A minibinder for a MarR-type helix-turn-helix protein

The surface covered by the binder was mostly helical, with hydrophobic side chains set among basic and acidic ones, a loop with accessible backbone, and a stretch near the C-terminus. It belonged to an HTH marR-type domain-containing protein, and the binder was a helical chain of 73 residues. Every structure and every effect on binding described here was computed, not measured.

Target sequence: MSLSSLNTHLGYWLRYVSNHVSHAFAQKVEARGVTVAEWVVLRDLFDVEAIGPSRLSERLGLTRGAITKLADRLLVKGLIVRTANPDDARAHSLSLTEAGRALVPDLAADADANDAAFFGHLTADERAQIEGLLKGIVARRKLKAVPVD

Starting design: GLTPGQQALWYQAGPDFFRFAMSLRARADAVEAADDDDEDDRLAEIDALFDRYLDAHESSKSTDEFRAWLQQQ

Folding the sequences together gives this model.
Amino acid sequence: MSLSSLNTHLGYWLRYVSNHVSHAFAQKVEARGVTVAEWVVLRDLFDVEAIGPSRLSERLGLTRGAITKLADRLLVKGLIVRTANPDDARAHSLSLTEAGRALVPDLAADADANDAAFFGHLTADERAQIEGLLKGIVARRKLKAVPVD
Amino acid sequence: GLTPGQQALWYQAGPDFFRFAMSLRARADAVEAADDDDEDDRLAEIDALFDRYLDAHESSKSTDEFRAWLQQQ
């Protein structure tokens, strides 16, 4: 008896494709001058006029310090501004600059194009079958969010 | 379950970033719960780790380079 070749496992191919999808997206985002972590902050800011760092920390699940570090990087890039709260000098809000607000739709289009680059050749039936099979595994095994340990 | 924002971190920023960020969140929560005299210093150490992570991630040419750096930490 010989051991199975690892590339006979569906998990092998799922990881192969997933890793390349993520890598390609990061490259597209970096080509526009931001990191994927910065993109997630920008994306979250797009739907609000302004938001406090503590509220953004709650929405993303990041520490307040992490929000500060990401905001500092985006501020240097001219993509966000901090506005002091006139009623509370220790409070401030974050909002997109004109440049930041213009960039978000471009990055969103990059995300869509990235998905299409890997899966856009699939027929409607193939896409529905793959999605159904994957979601079926999630439901059957009662998988929760990504394992974090 | 993940919040919509956490889903964006996990999916679009990636599972390595998400795992690291959530581990730091858990450590920061524990530091704040302890309410020790050195809380500010311990939170600053956590913030410095996050900053180093961001710098290392931006300087890496590939996911493999970044993962190798992460293993050294």
């Amino acid at each position: 008896m010989s051991l199975s070749s690892l590339n006979t496992h569906l998990g092998y191919w799922l990881r192969y494709v997933s890793n390349h999808v993520s890598h390609a997206f990061a490259q597209k985002v970096e080509a526009r001058g931001v990191t994927v972590a910065e993109w997630v902050v920008l994306r979250d800011l797009f739907d609000v006029e302004a938001i406090g760092p503590s509220r953004l920390s709650e929405r993303l699940g990041l520490t307040r310090g992490a929000i500060t570090k990401l905001a500092d990087r985006l501020l240097v890039k001219g993509l966000i501004v901090r506005t002091a709260n006139p009623d509370d000098a220790r409070a401030h809000s974050l909002s997109l600059t004109e440049a930041g607000r213009a960039l978000v739709p471009d990055l969103a289009a990059d995300a869509d194009a990235n998905d299409a680059a890997f899966f856009g050749h699939l027929t409607a039936d193939e896409r529905a079958q793959i999605e159904g099979l994957l979601k079926g595994i999630v439901a059957r095994r009662k998988l929760k969010a990504v394992p974090v340990d | 379950g993940l919040t919509p924002g956490q889903q964006a971190l996990w999916y679009q920023a990636g599972p390595d970033f998400f795992r690291f960020a959530m581990s730091l969140r858990a450590r920061a929560d524990a530091v704040e719960a302890a309410d020790d005299d050195d809380e500010d210093d311990r939170l600053a150490e956590i913030d410095a780790l996050f900053d180093r992570y961001l710098d290392a991630h931006e300087s890496s040419k590939s996911t493999d380079e970044f993962r190798a750096w992460l293993q050294q930490q």

Each trial mutated the working design, meaning the best binder up to that point. Mutated positions always refer to the binder.

Trial 1 changed T to Q at position 63, in helix 4, where threonine had no lasting contact with the target. The variant scored level with the starting design and was not kept. Glutamine found no steady partner either, and small rearrangements elsewhere brought no net gain.

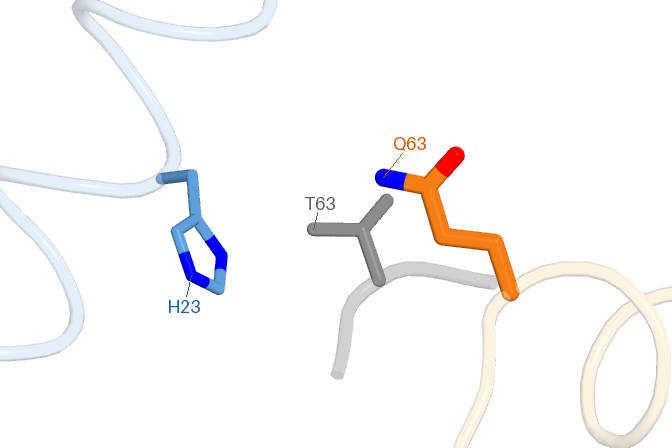
T to Q at position 63 near target H23, with the old side chain gray, the new one orange and target residues blue. Each close-up shows one of several predicted models, with close polar atoms joined by dashes; some don't hold up in repeat predictions, and the text doesn't count them.

Trial 2 combined Y to E at position 11 with A to G at position 28. The old residues only grazed target D115 and T63, respectively. This pair scored far below the working design, and no reliable bound arrangement emerged. Glutamate may have been repelled by D115, or glycine may have loosened helix 2.

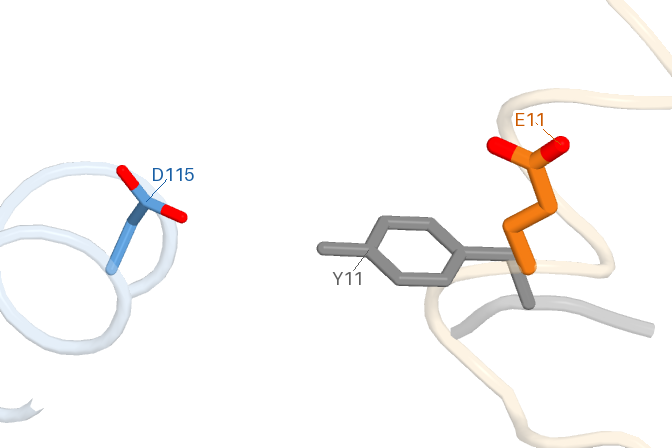
Y to E at position 11, with target D115.

Trial 3 made Q to N at position 6 and F to S at position 17. The glutamine had rested on target G61, and the phenylalanine on A37 and L62. The result scored below the working design, with its placement uncertain. Both side chains became shorter, and serine probably could not cover the hydrophobic patch.

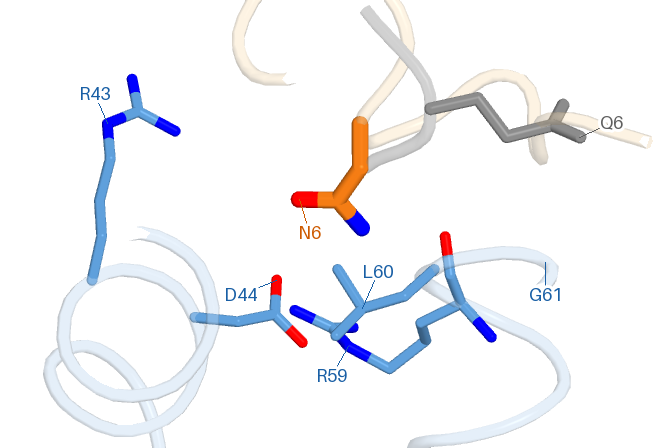
Q to N at position 6, overlaid on the earlier pose, with target R43, D44, R59, L60 and G61.

Trial 4 introduced G to A at position 5, which lay lightly against target V40, R59 and L60, and D to R at position 47, which lay against G65. It scored far below the working design and could not be docked with confidence. A methyl group might have crowded the first site, while arginine brought positive charge near target K69.

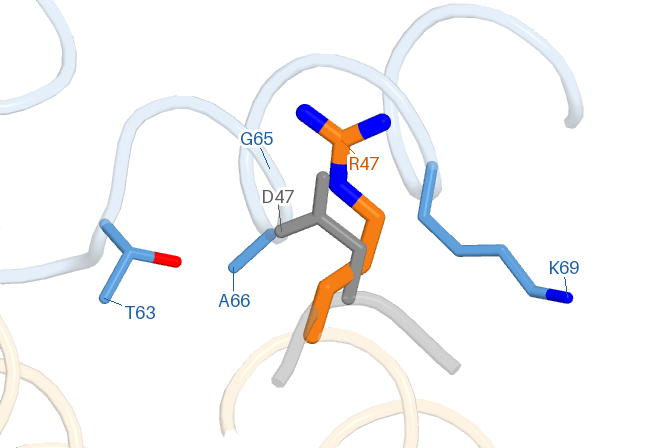
D to R at position 47, with target T63, G65, A66 and K69.

Trial 5 was D to G at position 36, a loop residue without a steady target partner. It scored above the working design and replaced it. Glycine made no contact either, although binder W10 gained a hydrogen bond to the target A145 backbone amid other small shifts. Glycine may have eased the turn or relieved repulsion in this very acidic loop.

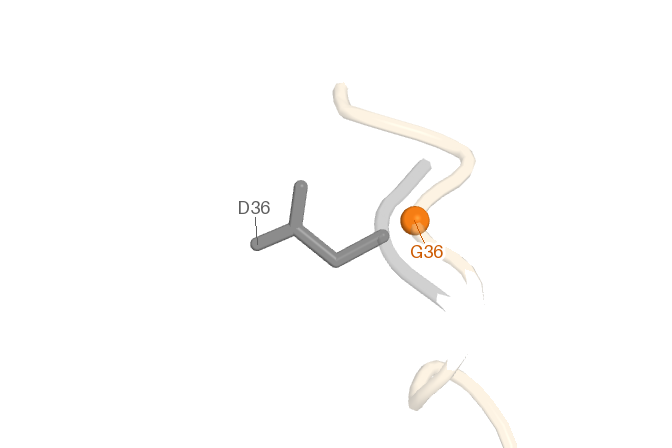
D to G at position 36, with no target residue near enough to be shown.

Trial 6 paired F to M at position 18, against target V146, with L to Q at position 24, at the edge of target T63. The variant scored far below the working design. Both contacts survived, but helix 1 exchanged some partners, with binder L9 leaving target L62. The contacts did not explain so large a drop; poorer packing within the binder was one possibility.

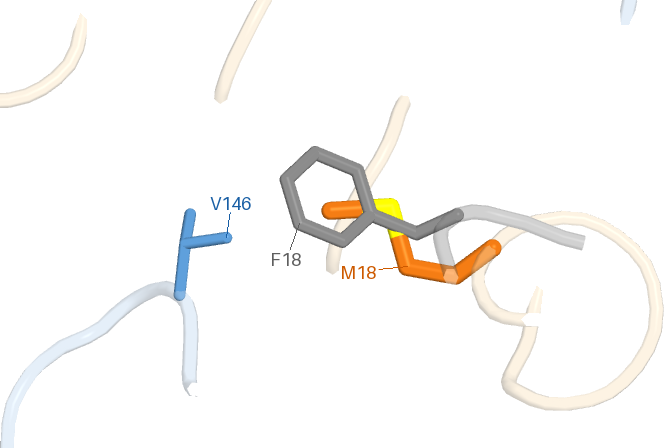
F to M at position 18, with target V146.

Trial 7 changed Q to K at position 12 and E to I at position 32. The glutamine had touched target F25 and hydrogen-bonded to W39, and the glutamate had formed a salt bridge with R64. The pair scored far below the working design, leaving no dependable model of the complex. Lysine probably suited a hydrophobic site beside target R43 poorly, and isoleucine could not form the salt bridge.

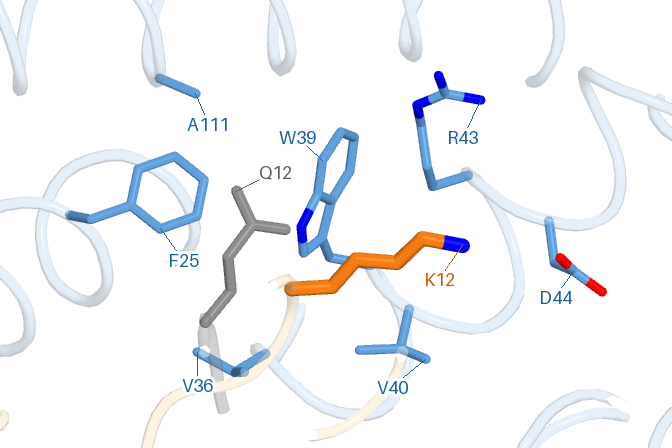
Q to K at position 12, with target F25, V36, W39, V40, R43, D44 and A111.

Trial 8 made F to I at position 17, then resting on target A37, and S to D at position 62, a loop residue with no lasting contact. It scored below the working design. Neither new residue engaged the target steadily. Isoleucine, like serine earlier, may have lacked the ring's reach, though neither was tested alone.

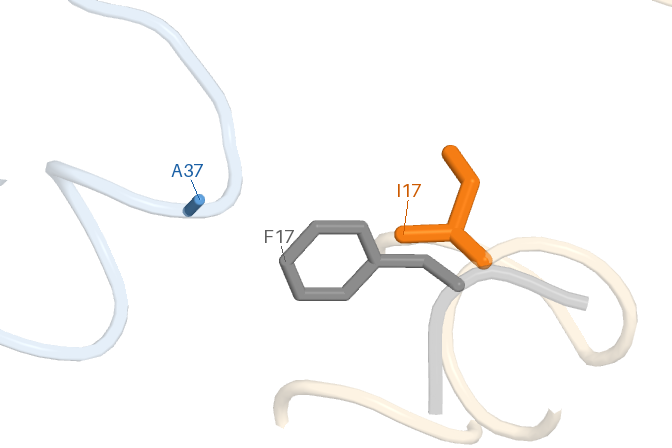
F to I at position 17, with target A37.

Trial 9 brought Q to F at position 12, beside target F25 and W39, and D to E at position 41, which had no steady partner. This variant scored above the working design, and both mutations were carried forward. The ring gave up the hydrogen bond but nestled among target F25, W39, V40, R43 and A111, while E41 remained unengaged. Filling that largely hydrophobic pocket was the likelier source of the gain, although the mutations were not separated.

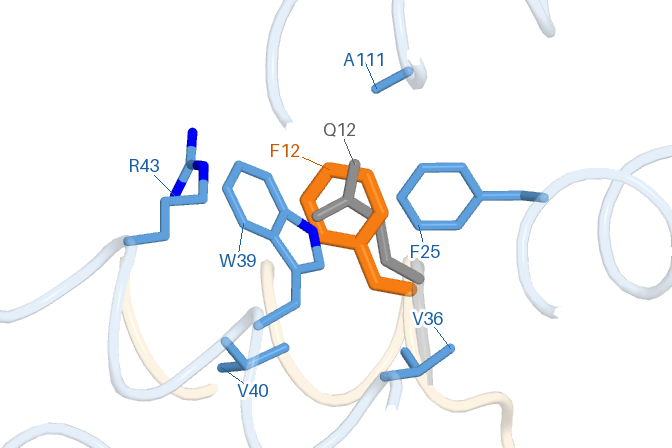
Q to F at position 12, with target F25, V36, W39, V40, R43 and A111.

Trial 10 combined F to L at position 12, in that pocket, with R to E at position 25. The arginine had hydrogen-bonded to the backbone of target S57 and L62 and lain across G61 and T63. Together they scored far below the working design, and the binder's position became uncertain. Leucine may have underfilled the pocket, and glutamate could not donate hydrogen bonds to backbone carbonyls.

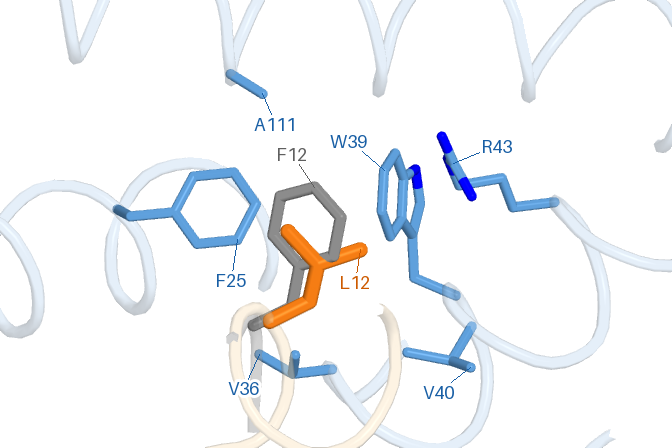
F to L at position 12, with target F25, V36, W39, V40, R43 and A111.

Trial 11 changed L to K at position 54 and E to D at position 58. The leucine had leaned on target K69 and R73; the glutamate had touched T35 and paired with R73, despite nearby E38. The variant scored far below the working design. Lysine touched target L70 and paired with E38 but sat close to positive R73, while aspartate kept only T35. Trading attraction to R73 for repulsion probably outweighed the new salt bridge.

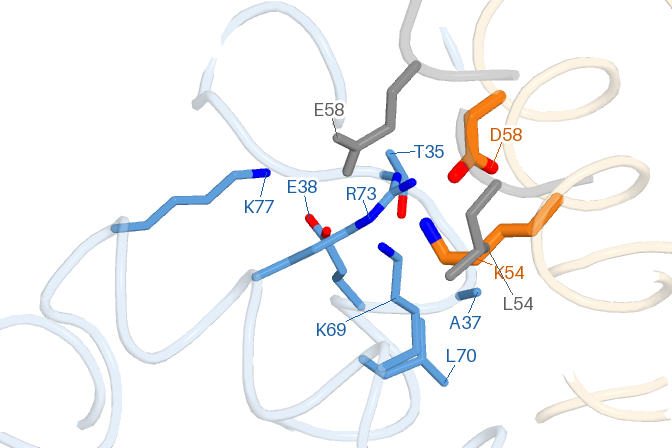
L to K at position 54 and E to D at position 58, with target T35, A37, E38, K69, L70, R73 and K77.

Trial 12 made Q to R at position 6 and R to T at position 25. The glutamine had touched target L60 and G61 and shared a backbone hydrogen bond with R59; the arginine had held the S57 and L62 backbone. This scored far below the working design. Binder R6 kept the packing but not the hydrogen bond, and T25 bonded only to target G61. Threonine seemed too short to span the loop.

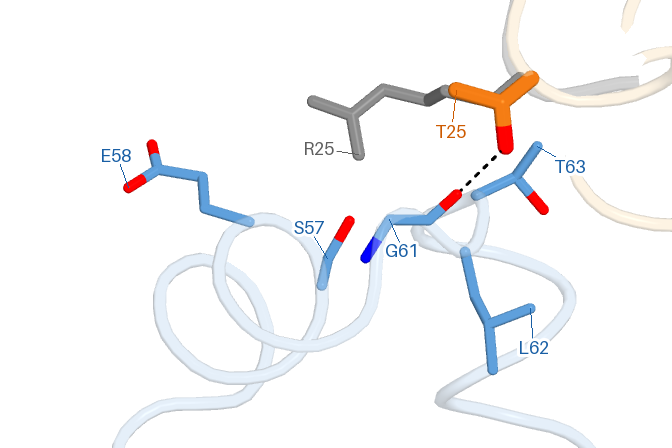
R to T at position 25, with target S57, E58, G61, L62 and T63.

Trial 13 paired A to Y at position 13, which brushed target V36, with R to Q at position 25, on the same target loop. It scored far below the working design and yielded no convincing complex. Tyrosine may have been too bulky, and glutamine probably lacked arginine's reach and multiple donors.

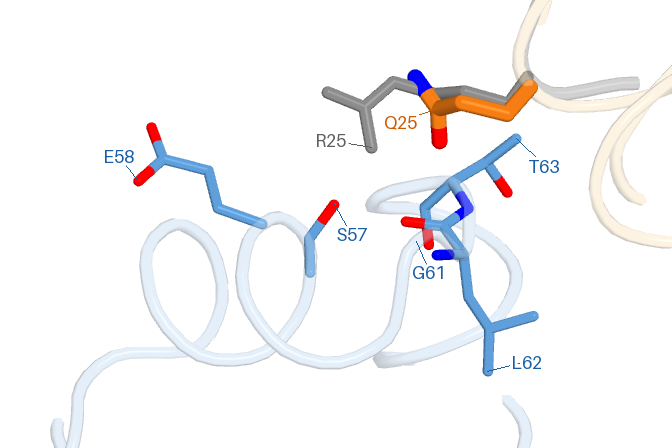
R to Q at position 25, with target S57, E58, G61, L62 and T63.

Trial 14 introduced D to E at position 55, which had a salt bridge to target R73, and T to Q at the unengaged position 63. The pair scored above the working design and was adopted. E55 had no steady contact, Q63 just reached target N19 and S22, and binder D47 left G65. These contacts did not account for the gain. Both new residues favor helices more than the old ones, though the position 63 mutation alone had made no difference in an earlier design.

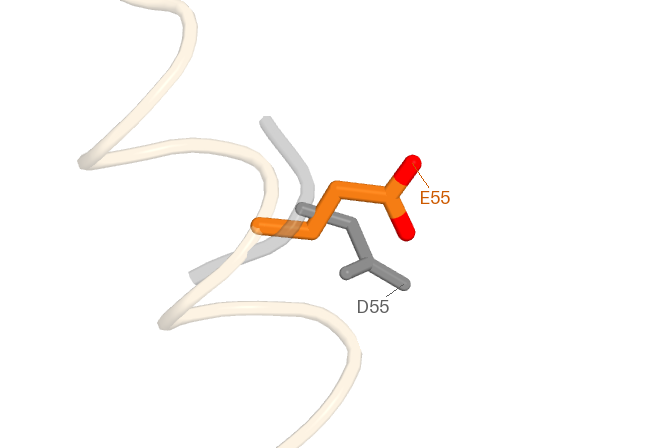
D to E at position 55, with the old binder overlaid on the new pose and no target residue near enough to be shown.

Trial 15 changed H to F at position 57 and A to E at position 68, neither in lasting contact with the target. Scoring above the working design, the variant took its place. F57 brushed target V36, and E68 had no steady partner. The ring may have extended the hydrophobic face or firmed up the binder, but the contacts offered little evidence.

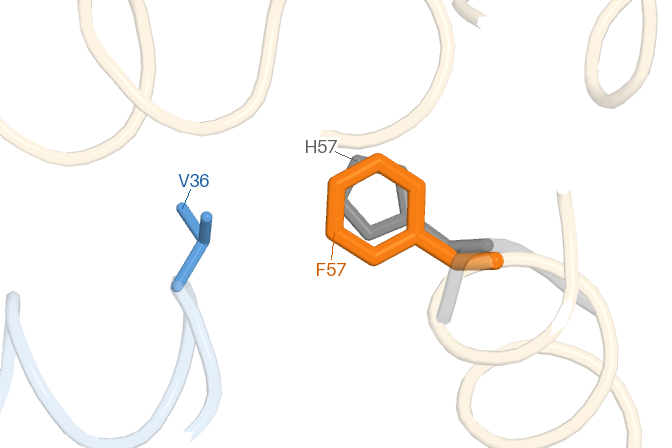
H to F at position 57, with target V36.

Trial 16 made L to F at position 9, against target V40 and L62, and D to N at position 51, which touched K69 and formed a salt bridge with it. It scored about even with the working design and was set aside. F9 kept both neighbors, and N51 stayed against K69 without the charge pairing. Either both mutations were tolerated or their effects offset each other.

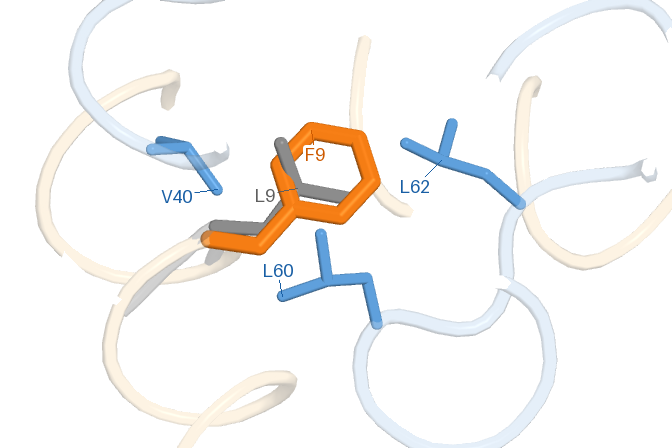
L to F at position 9, with target V40, L60 and L62.

The best design came from trial 15. It scored far above the start and had a confidently predicted interface. It carried F12, G36, E41, E55, F57, Q63 and E68.

Final design: GLTPGQQALWYFAGPDFFRFAMSLRARADAVEAADGDDEDERLAEIDALFDRYLEAFESSKSQDEFREWLQQQ

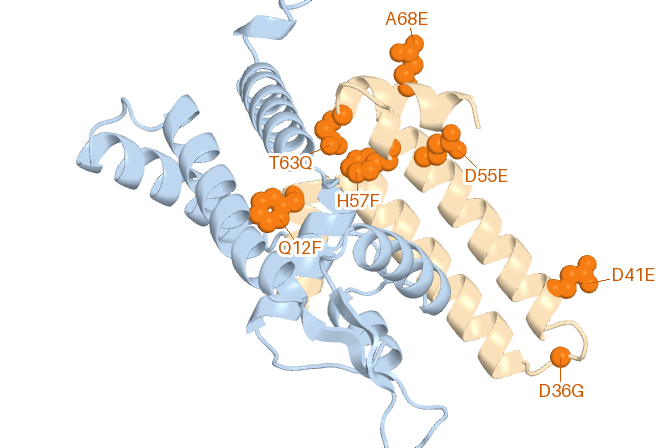
The whole final complex, with the target pale blue, the binder pale orange and the side chains that differ from the start as orange spheres.

The predictions favored an aromatic ring at binder position 12, among target F25, W39, V40 and A111, with leucine or phenylalanine at 9 against V40 and L62. They favored Q6 and R25 along the backbone from target S57 to T63, and retaining F17 and F18. On helix 3, they favored leucine at 54 against target K69 and a glutamate at 58 long enough to reach R73, whereas the salt bridges from 51 and 55 appeared dispensable. Away from direct contact, glycine at 36 helped. The mutations to avoid were positive charges at 12, 47 or 54, shorter side chains at 17 or 25, and added bulk at 5 or 13. Each of those was tested alongside another mutation, so its individual cost to predicted binding remained an inference.